# Fitting a helical minibinder to an ArsR family regulator

How does a small protein hold on to a surface that is charged, polar and greasy all at once? That was the problem posed by our target, an ArsR family transcriptional regulator from Actinomycetes. The site placed lysine and arginine close to hydrogen-bonding groups and to leucine, tryptophan and proline. A binder covering such a surface has to compensate the polar groups for the water they lose.

Here is the target sequence: MSTRRGAERVGAPSSGDSHQVTGVAIGRDEAERLAVVLKALSDPTRLQLLAMIEASPDGEACVNDLTEPLELSQPTISHHLKILVTAGILARDKRGLWSWYSIVPDQLQTLRALLPGPTFLR

And here is the starting minibinder, 70 residues long: MEELQERFAKAFKEAAKKHGTSEAILADALAFIAELVREHGLSPKEEKDLLEMAINLLFDWEDENGDSPQ

The two are predicted to dock like this:
């Protein structure tokens, strides 16, 4: 009988709960993070804001650049941006009086996986 | 404009002590900006700058007090 030496266990599943895989399920922690993101994305204005920010020079925009095209007030735009920041989709960078917003790079992968079809997020 | 910004920041702090919600604080801040516009004849750019200042102060207040929009 030949003795097998097992390879080192690299990349073991982080869940660690089940020795059986029952299909293409995501882990509970990832599902919870995804649910937060999906909730934040469930608004037409917020989807428009994300597309506008991604299309902006250097992938960032300030509120003043976003109000005119959407015909919404500064406080209304900033309300939606806060929801996206709180969900971890946008990063906020204060530059003097004005805040600038960009899509968190790790979230680009998540958004691309969720929104098939033509990539408006580039 | 620096003096008006300092007056506004002070008024914002007073509104934040007076109110317990983002909505009420913002309403007071907007009313104060409207008074400054009328009193000093602020340009549209100056008004937008004060409004952005209000929004940034509200962001900071919400982070400190845990009042995040849902």
């Amino acid at each position: 009988m030949s003795t097998r030496r097992g390879a080192e266990r690299v990349g073991a599943p982080s869940s660690g709960d089940s020795h059986q895989v029952t299909g293409v399920a995501i882990g509970r922690d990832e599902a919870e993070r995804l649910a937060v993101v999906l909730k934040a994305l469930s608004d037409p204005t917020r989807l428009q804001l994300l597309a506008m920010i991604e299309a902006s020079p250097d992938g960032e925009a300030c509120v003043n650049d976003l109000t005119e095209p959407l015909e919404l007030s500064q406080p209304t735009i900033s309300h939606h941006l806060k929801i996206l920041v709180t969900a971890g989709i946008l990063a906020r960078d204060k530059r003097g009086l004005w805040s600038w917003y960009s899509i968190v790079p790790d979230q680009l992968q998540t958004l691309r996986a969720l929104l098939p079809g033509p990539t408006f997020l580039r | 404009m620096e003096e008006l910004q300092e007056r506004f920041a002070k008024a914002f702090k007073e509104a934040a002590k007076k109110h317990g919600t983002s909505e009420a604080i913002l309403a007071d801040a907007l009313a104060f900006i409207a008074e400054l516009v009328r009193e000093h004849g602020l340009s549209p750019k100056e008004e937008k700058d004060l409004l952005e200042m209000a929004i940034n102060l509200l962001f900071d207040w919400e982070d400190e007090n845990g009042d995040s929009p849902q």

Let's walk through a ranked series of variants, in which each step made one change to the best design so far, the current lead. Every structure and outcome reflects a computer model's picture of the interface, and none was measured in a laboratory.

## The third helix and the tail

We began with N56S. Applied to this binder, it was predicted to be detrimental to binding. N56, on the binder's third helix, had hydrogen-bonded to the target's R92, S99 and L97 backbone while resting against K94. With serine, the binder could not be placed reliably, perhaps because the shorter side chain could not span those partners.

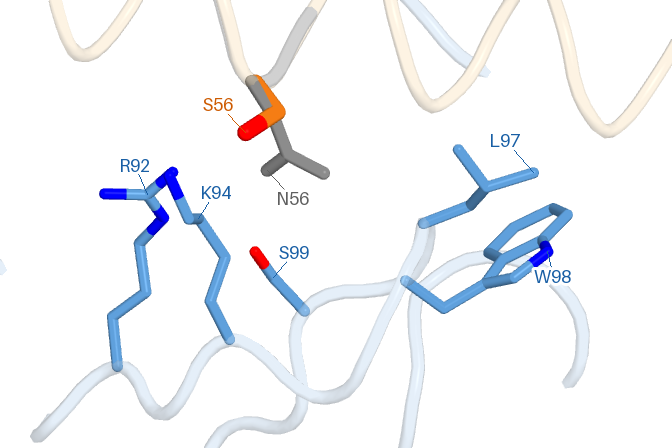
N56S overlaid on the earlier pose, with the old side chain gray, the new one orange and target residues R92, K94, L97, W98 and S99 blue. Throughout, dashed lines are the polar contacts of just the one model drawn; only those that persist from model to model count as bonds in the text.

For E62R, predicted affinity was lower than the current lead's. The binder's E62, further along that helix, had formed a salt bridge with target K82, and the variant had no dependable pose. Arginine presumably turned an attraction into a repulsion.

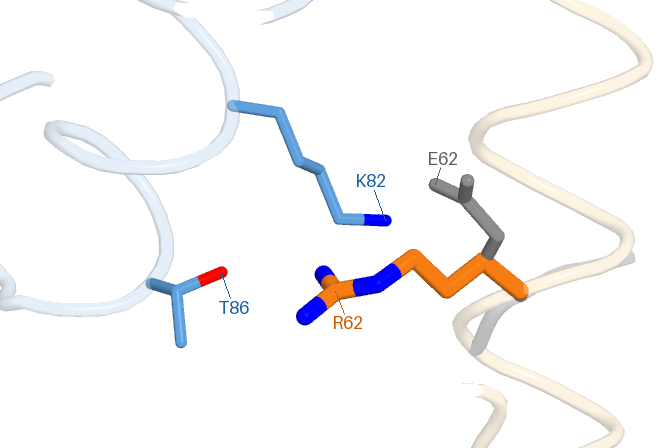
E62R overlaid on the earlier pose, beside target K82 and T86.

Next came F59Y, which left modelled affinity about where it was. Like phenylalanine, tyrosine lay against target K82 and R92 and made a backbone hydrogen bond to K82. Elsewhere, some contacts were traded: binder I55 reached target V63, for example, while binder D49 lost its hydrogen bond to target W98. The extra hydroxyl seemed tolerated, but the lead kept phenylalanine.

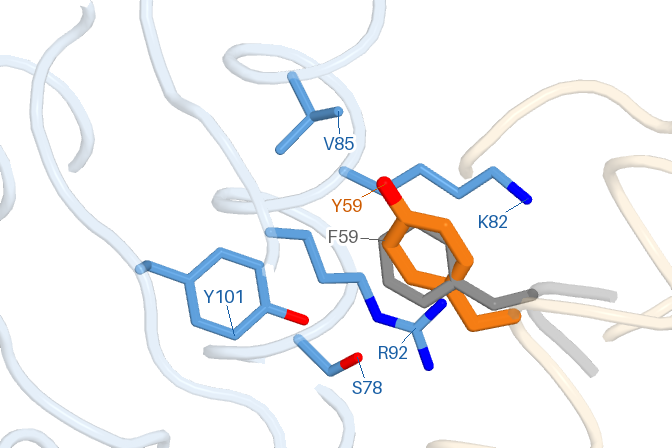
F59Y among target S78, K82, V85, R92 and Y101.

The change D63V was predicted to harm binding. The binder's D63 had been a second salt-bridge partner for target K82, and with valine no convincing complex emerged. Valine has no charge and is a poor helix former, so either property could have mattered.

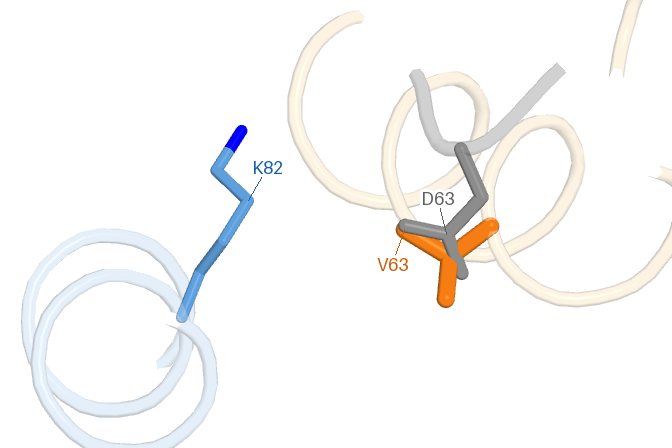
D63V beside target K82.

Variant F59N came out below the current lead in computed affinity. The binder's ring had covered target K82 and R92, whereas asparagine left the placement uncertain. Lysine and arginine have long hydrocarbon stems, which a small amide probably covered poorly.

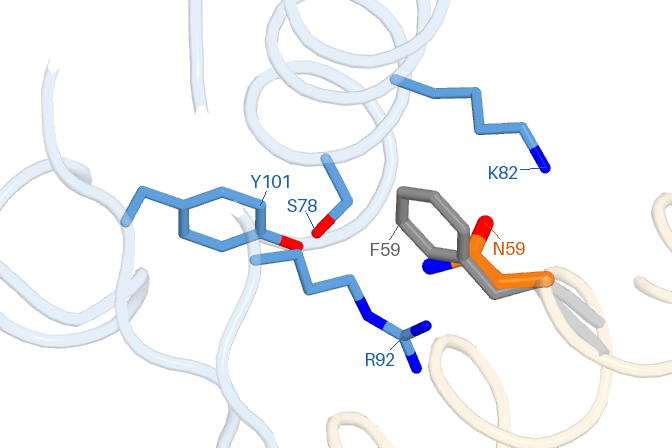
F59N on the earlier pose, with target S78, K82, R92 and Y101.

Now consider Q70L, at the tip of the binder's tail, which left predicted affinity essentially unchanged. Glutamine had only grazed target I83, and leucine only grazed target H79, while binder F59 lost its backbone hydrogen bond to target K82. The tip apparently offered little surface to bury, and the change was not kept.

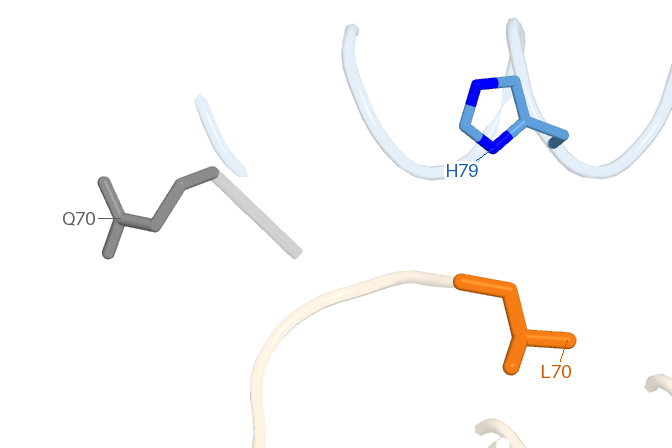
Q70L near target H79, with the old binder laid onto the new pose.

Back on the third helix, F59A was expected to be detrimental to binding. It reduced the ring that had leaned on target K82 and R92 to a methyl group, and no trustworthy pose remained. Since alanine suits helices well, lost packing was the likelier cause.

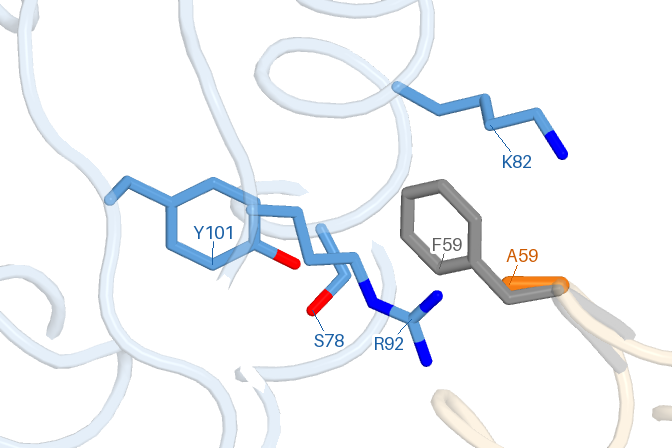
F59A on the earlier pose, with target S78, K82, R92 and Y101.

With S68R, modelled affinity was lower than the lead's. This serine in the binder's tail had just brushed target T86, and the variant could not be positioned with confidence. So faint a contact explains little, although added positive charge near target K82 may have been unwelcome.

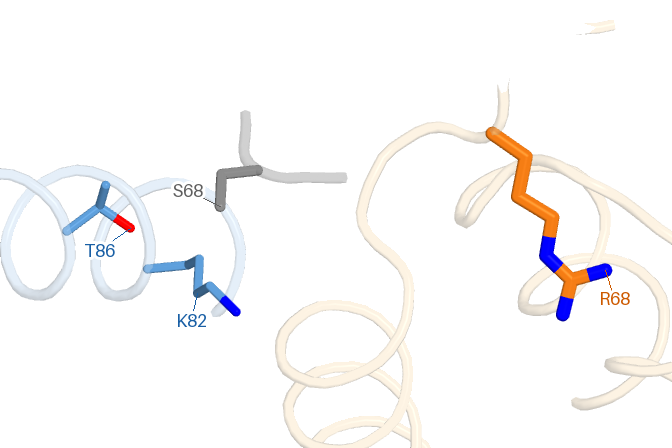
S68R on the earlier pose, near target K82 and T86.

The next step, D60R, weakened predicted affinity. The binder's D60 had paired with target K94 in a salt bridge, and reversing its charge left no reliable complex. Arginine was plausibly repelled by the target's K94 and nearby R92.

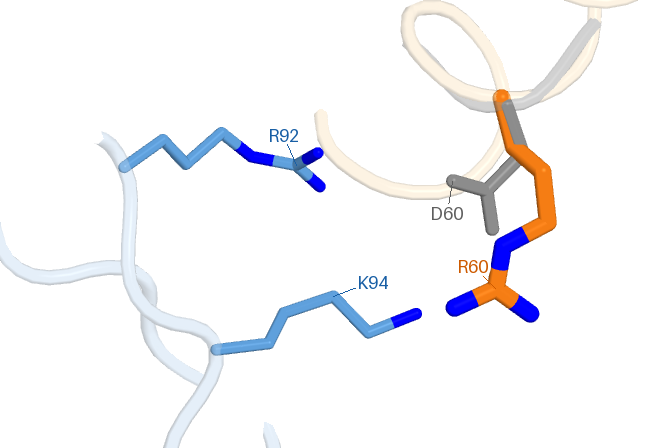
D60R on the earlier pose, facing target R92 and K94.

Applied to the same lead, N56M was predicted to hurt binding. Methionine could not reproduce the amide's hydrogen bonding around target R92, L97 and S99, and the pose became uncertain. Taken with serine, this suggested that the position needed both reach and polarity. The starting design remained the current lead.

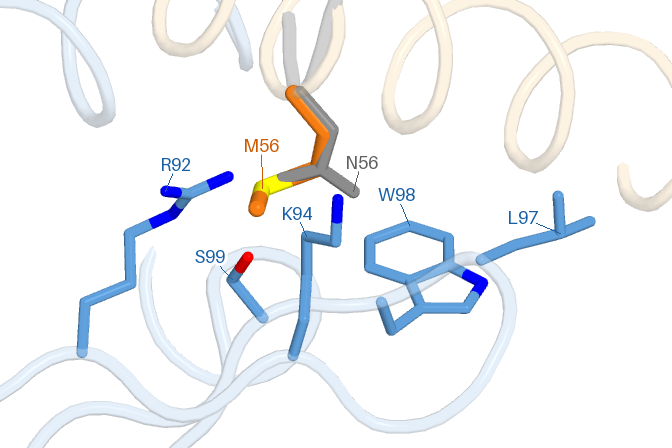
N56M on the earlier pose, among target R92, K94, L97, W98 and S99.

## Around the target's P75 and W98

For L51N, predicted affinity was far higher than the lead's. L51, on the binder's third helix, had rested on target Q74 and P75, and asparagine retained only P75. Binder L26, L30 and K48 gained packing against target H79, P75 and Q74, respectively. Meanwhile, binder I55 left target Q74, and hydrogen bonds to target W98 and the S99 backbone disappeared. Perhaps the smaller residue let the second helix approach, though the contacts did not clearly explain so large a gain. This variant became the current lead.

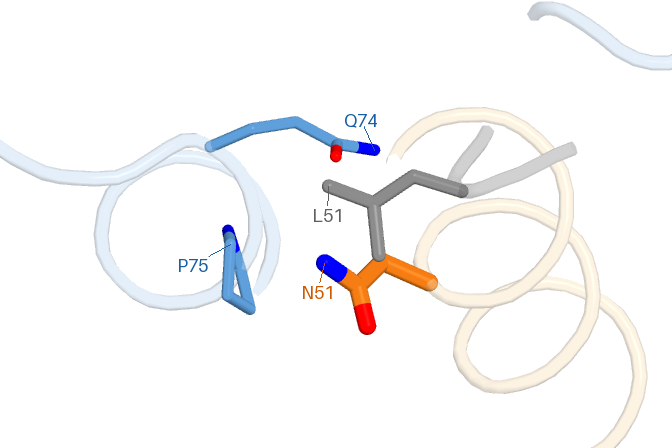
L51N beside target Q74 and P75.

On that background, M53I improved modelled affinity. The binder's methionine had hardly reached target L97, whereas isoleucine sat against both L97 and W98. The pose shifted: binder A9 met target L97, binder D49 moved from L97 to W98, and binder K48 settled against target N64, while the new contacts of binder L26 and L30 were lost. A compact, branched side chain seemed to fit this nonpolar patch better, and it was carried forward.

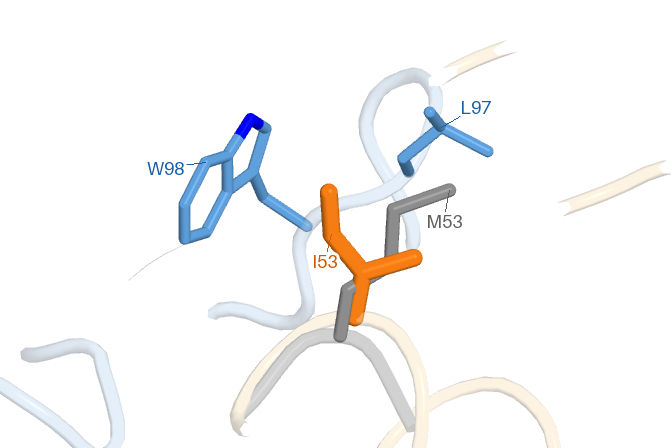
M53I at target L97 and W98, with the old binder laid onto the new pose.

Restoring leucine with N51L was predicted to be neutral for binding. In the shifted pose, binder N51 only skimmed target Q74, and leucine packed against it to no clear advantage. The earlier benefit of asparagine therefore appeared to depend on context, fading once I53 was present. The lead retained N51.

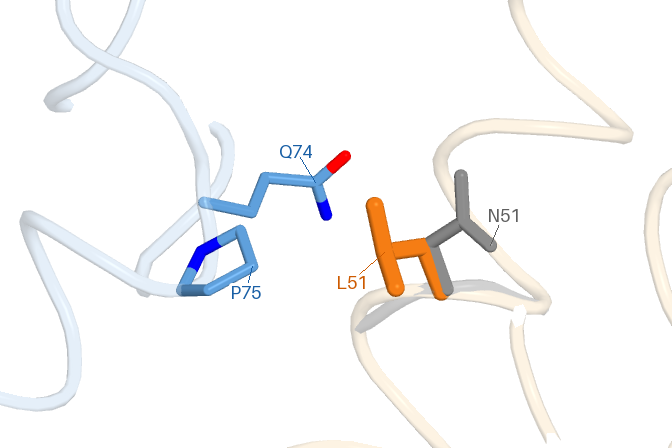
N51L beside target Q74 and P75.

## The charged and polar contacts

Variant E62N had lower computed affinity than the current lead. The binder's salt bridge to target K82 gave way to a glancing contact. With both a neutral and a positive replacement ranking below glutamate, negative charge looked important here.

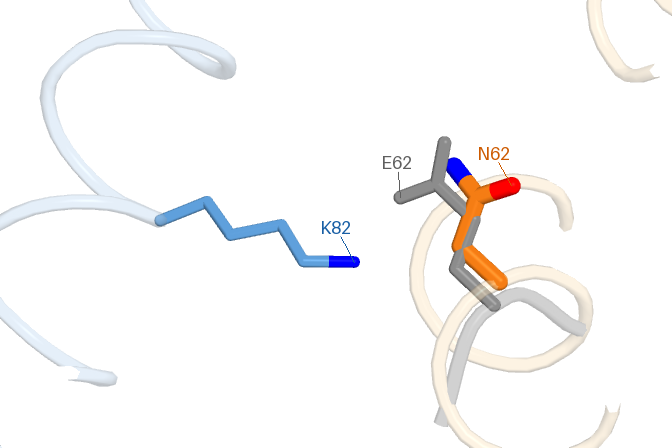
E62N beside target K82.

Then came E52N, which greatly weakened predicted affinity. In the current lead, binder E52 hydrogen-bonded to the backbone of target V63 and N64 and to the N64 side chain, and packed against both residues and W98. Asparagine still touched N64 and W98 but made none of those bonds, and binder A9 lost target L97. Glutamate's length and carboxylate were probably both useful in reaching the backbone amides.

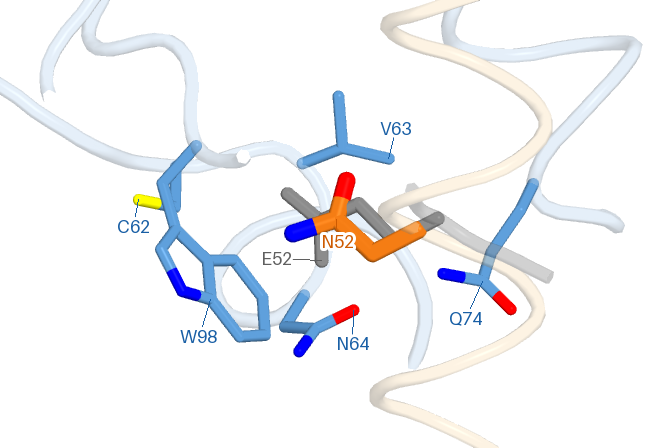
E52N among target C62, V63, N64, Q74 and W98.

Applied to this lead, F59E was predicted to be detrimental. The binder's ring had by now been nestling among target K82, V85, R92 and Y101. Glutamate kept K82 and R92, even adding a salt bridge to K82, but lost V85 and Y101. Another charge pair apparently could not replace broad aromatic packing.

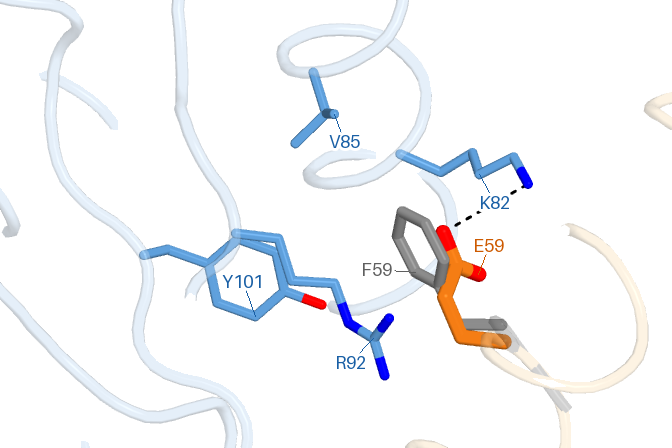
F59E among target K82, V85, R92 and Y101.

For D60V, modelled affinity was far below the lead's. The binder's D60 had been forming salt bridges with both R92 and K94 of the target, and valine left no credible pose. As with arginine at this position, the likely cost was leaving that positive patch without its acidic partner.

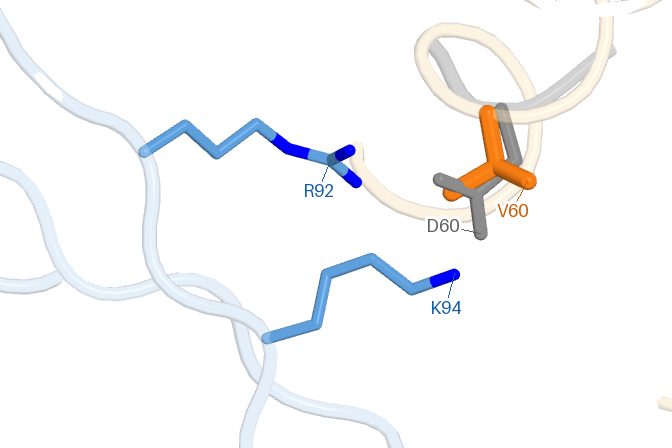
D60V on the earlier pose, facing target R92 and K94.

## The second helix

The change L30K improved predicted affinity, and it was kept. Neither leucine nor lysine at this position on the binder's second helix made a persistent contact with the target, so the contacts did not explain the result. Lysine may simply have been better suited to facing water.

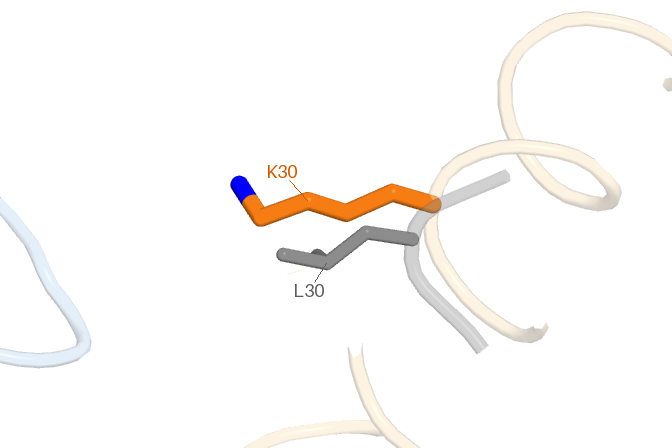
L30K, with no target residue close enough to be drawn.

## The whole interface

The best design of the series combined L30K, L51N and M53I. It ranked far above the start in predicted binding, and its interface was modelled with confidence.

Here is its sequence: MEELQERFAKAFKEAAKKHGTSEAILADAKAFIAELVREHGLSPKEEKDLNEIAINLLFDWEDENGDSPQ

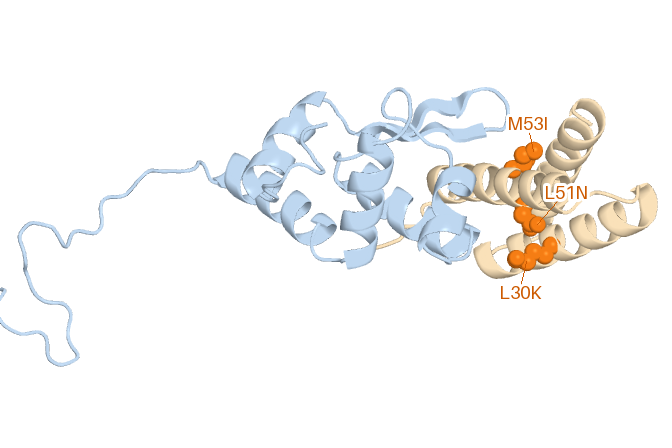
The final complex, with the target pale blue, the binder pale orange and side chains that differ from the start as orange spheres.

So what did this target want from a binder? The predictions favored an interface carried by the third helix, with acidic side chains facing the target's basic ones: binder D60 against R92 and K94, and binder E62 and D63 against K82. They also favored glutamate at binder position 52, reaching the backbone of target V63 and N64, and asparagine at 56, bonding to the backbone of target L97.

For packing, they favored an aromatic ring at binder position 59, where tyrosine matched phenylalanine in the starting design, and isoleucine at 53 against target L97 and W98. Binder position 51 accepted asparagine or leucine once I53 was in place, and lysine was preferred to leucine at 30 for reasons that remained unclear.

The changes to avoid, according to these predictions, were neutralizing or reversing the interface acids, replacing the ring with a small or charged side chain, swapping N56 for serine or methionine, and placing arginine at position 68 of the binder's tail.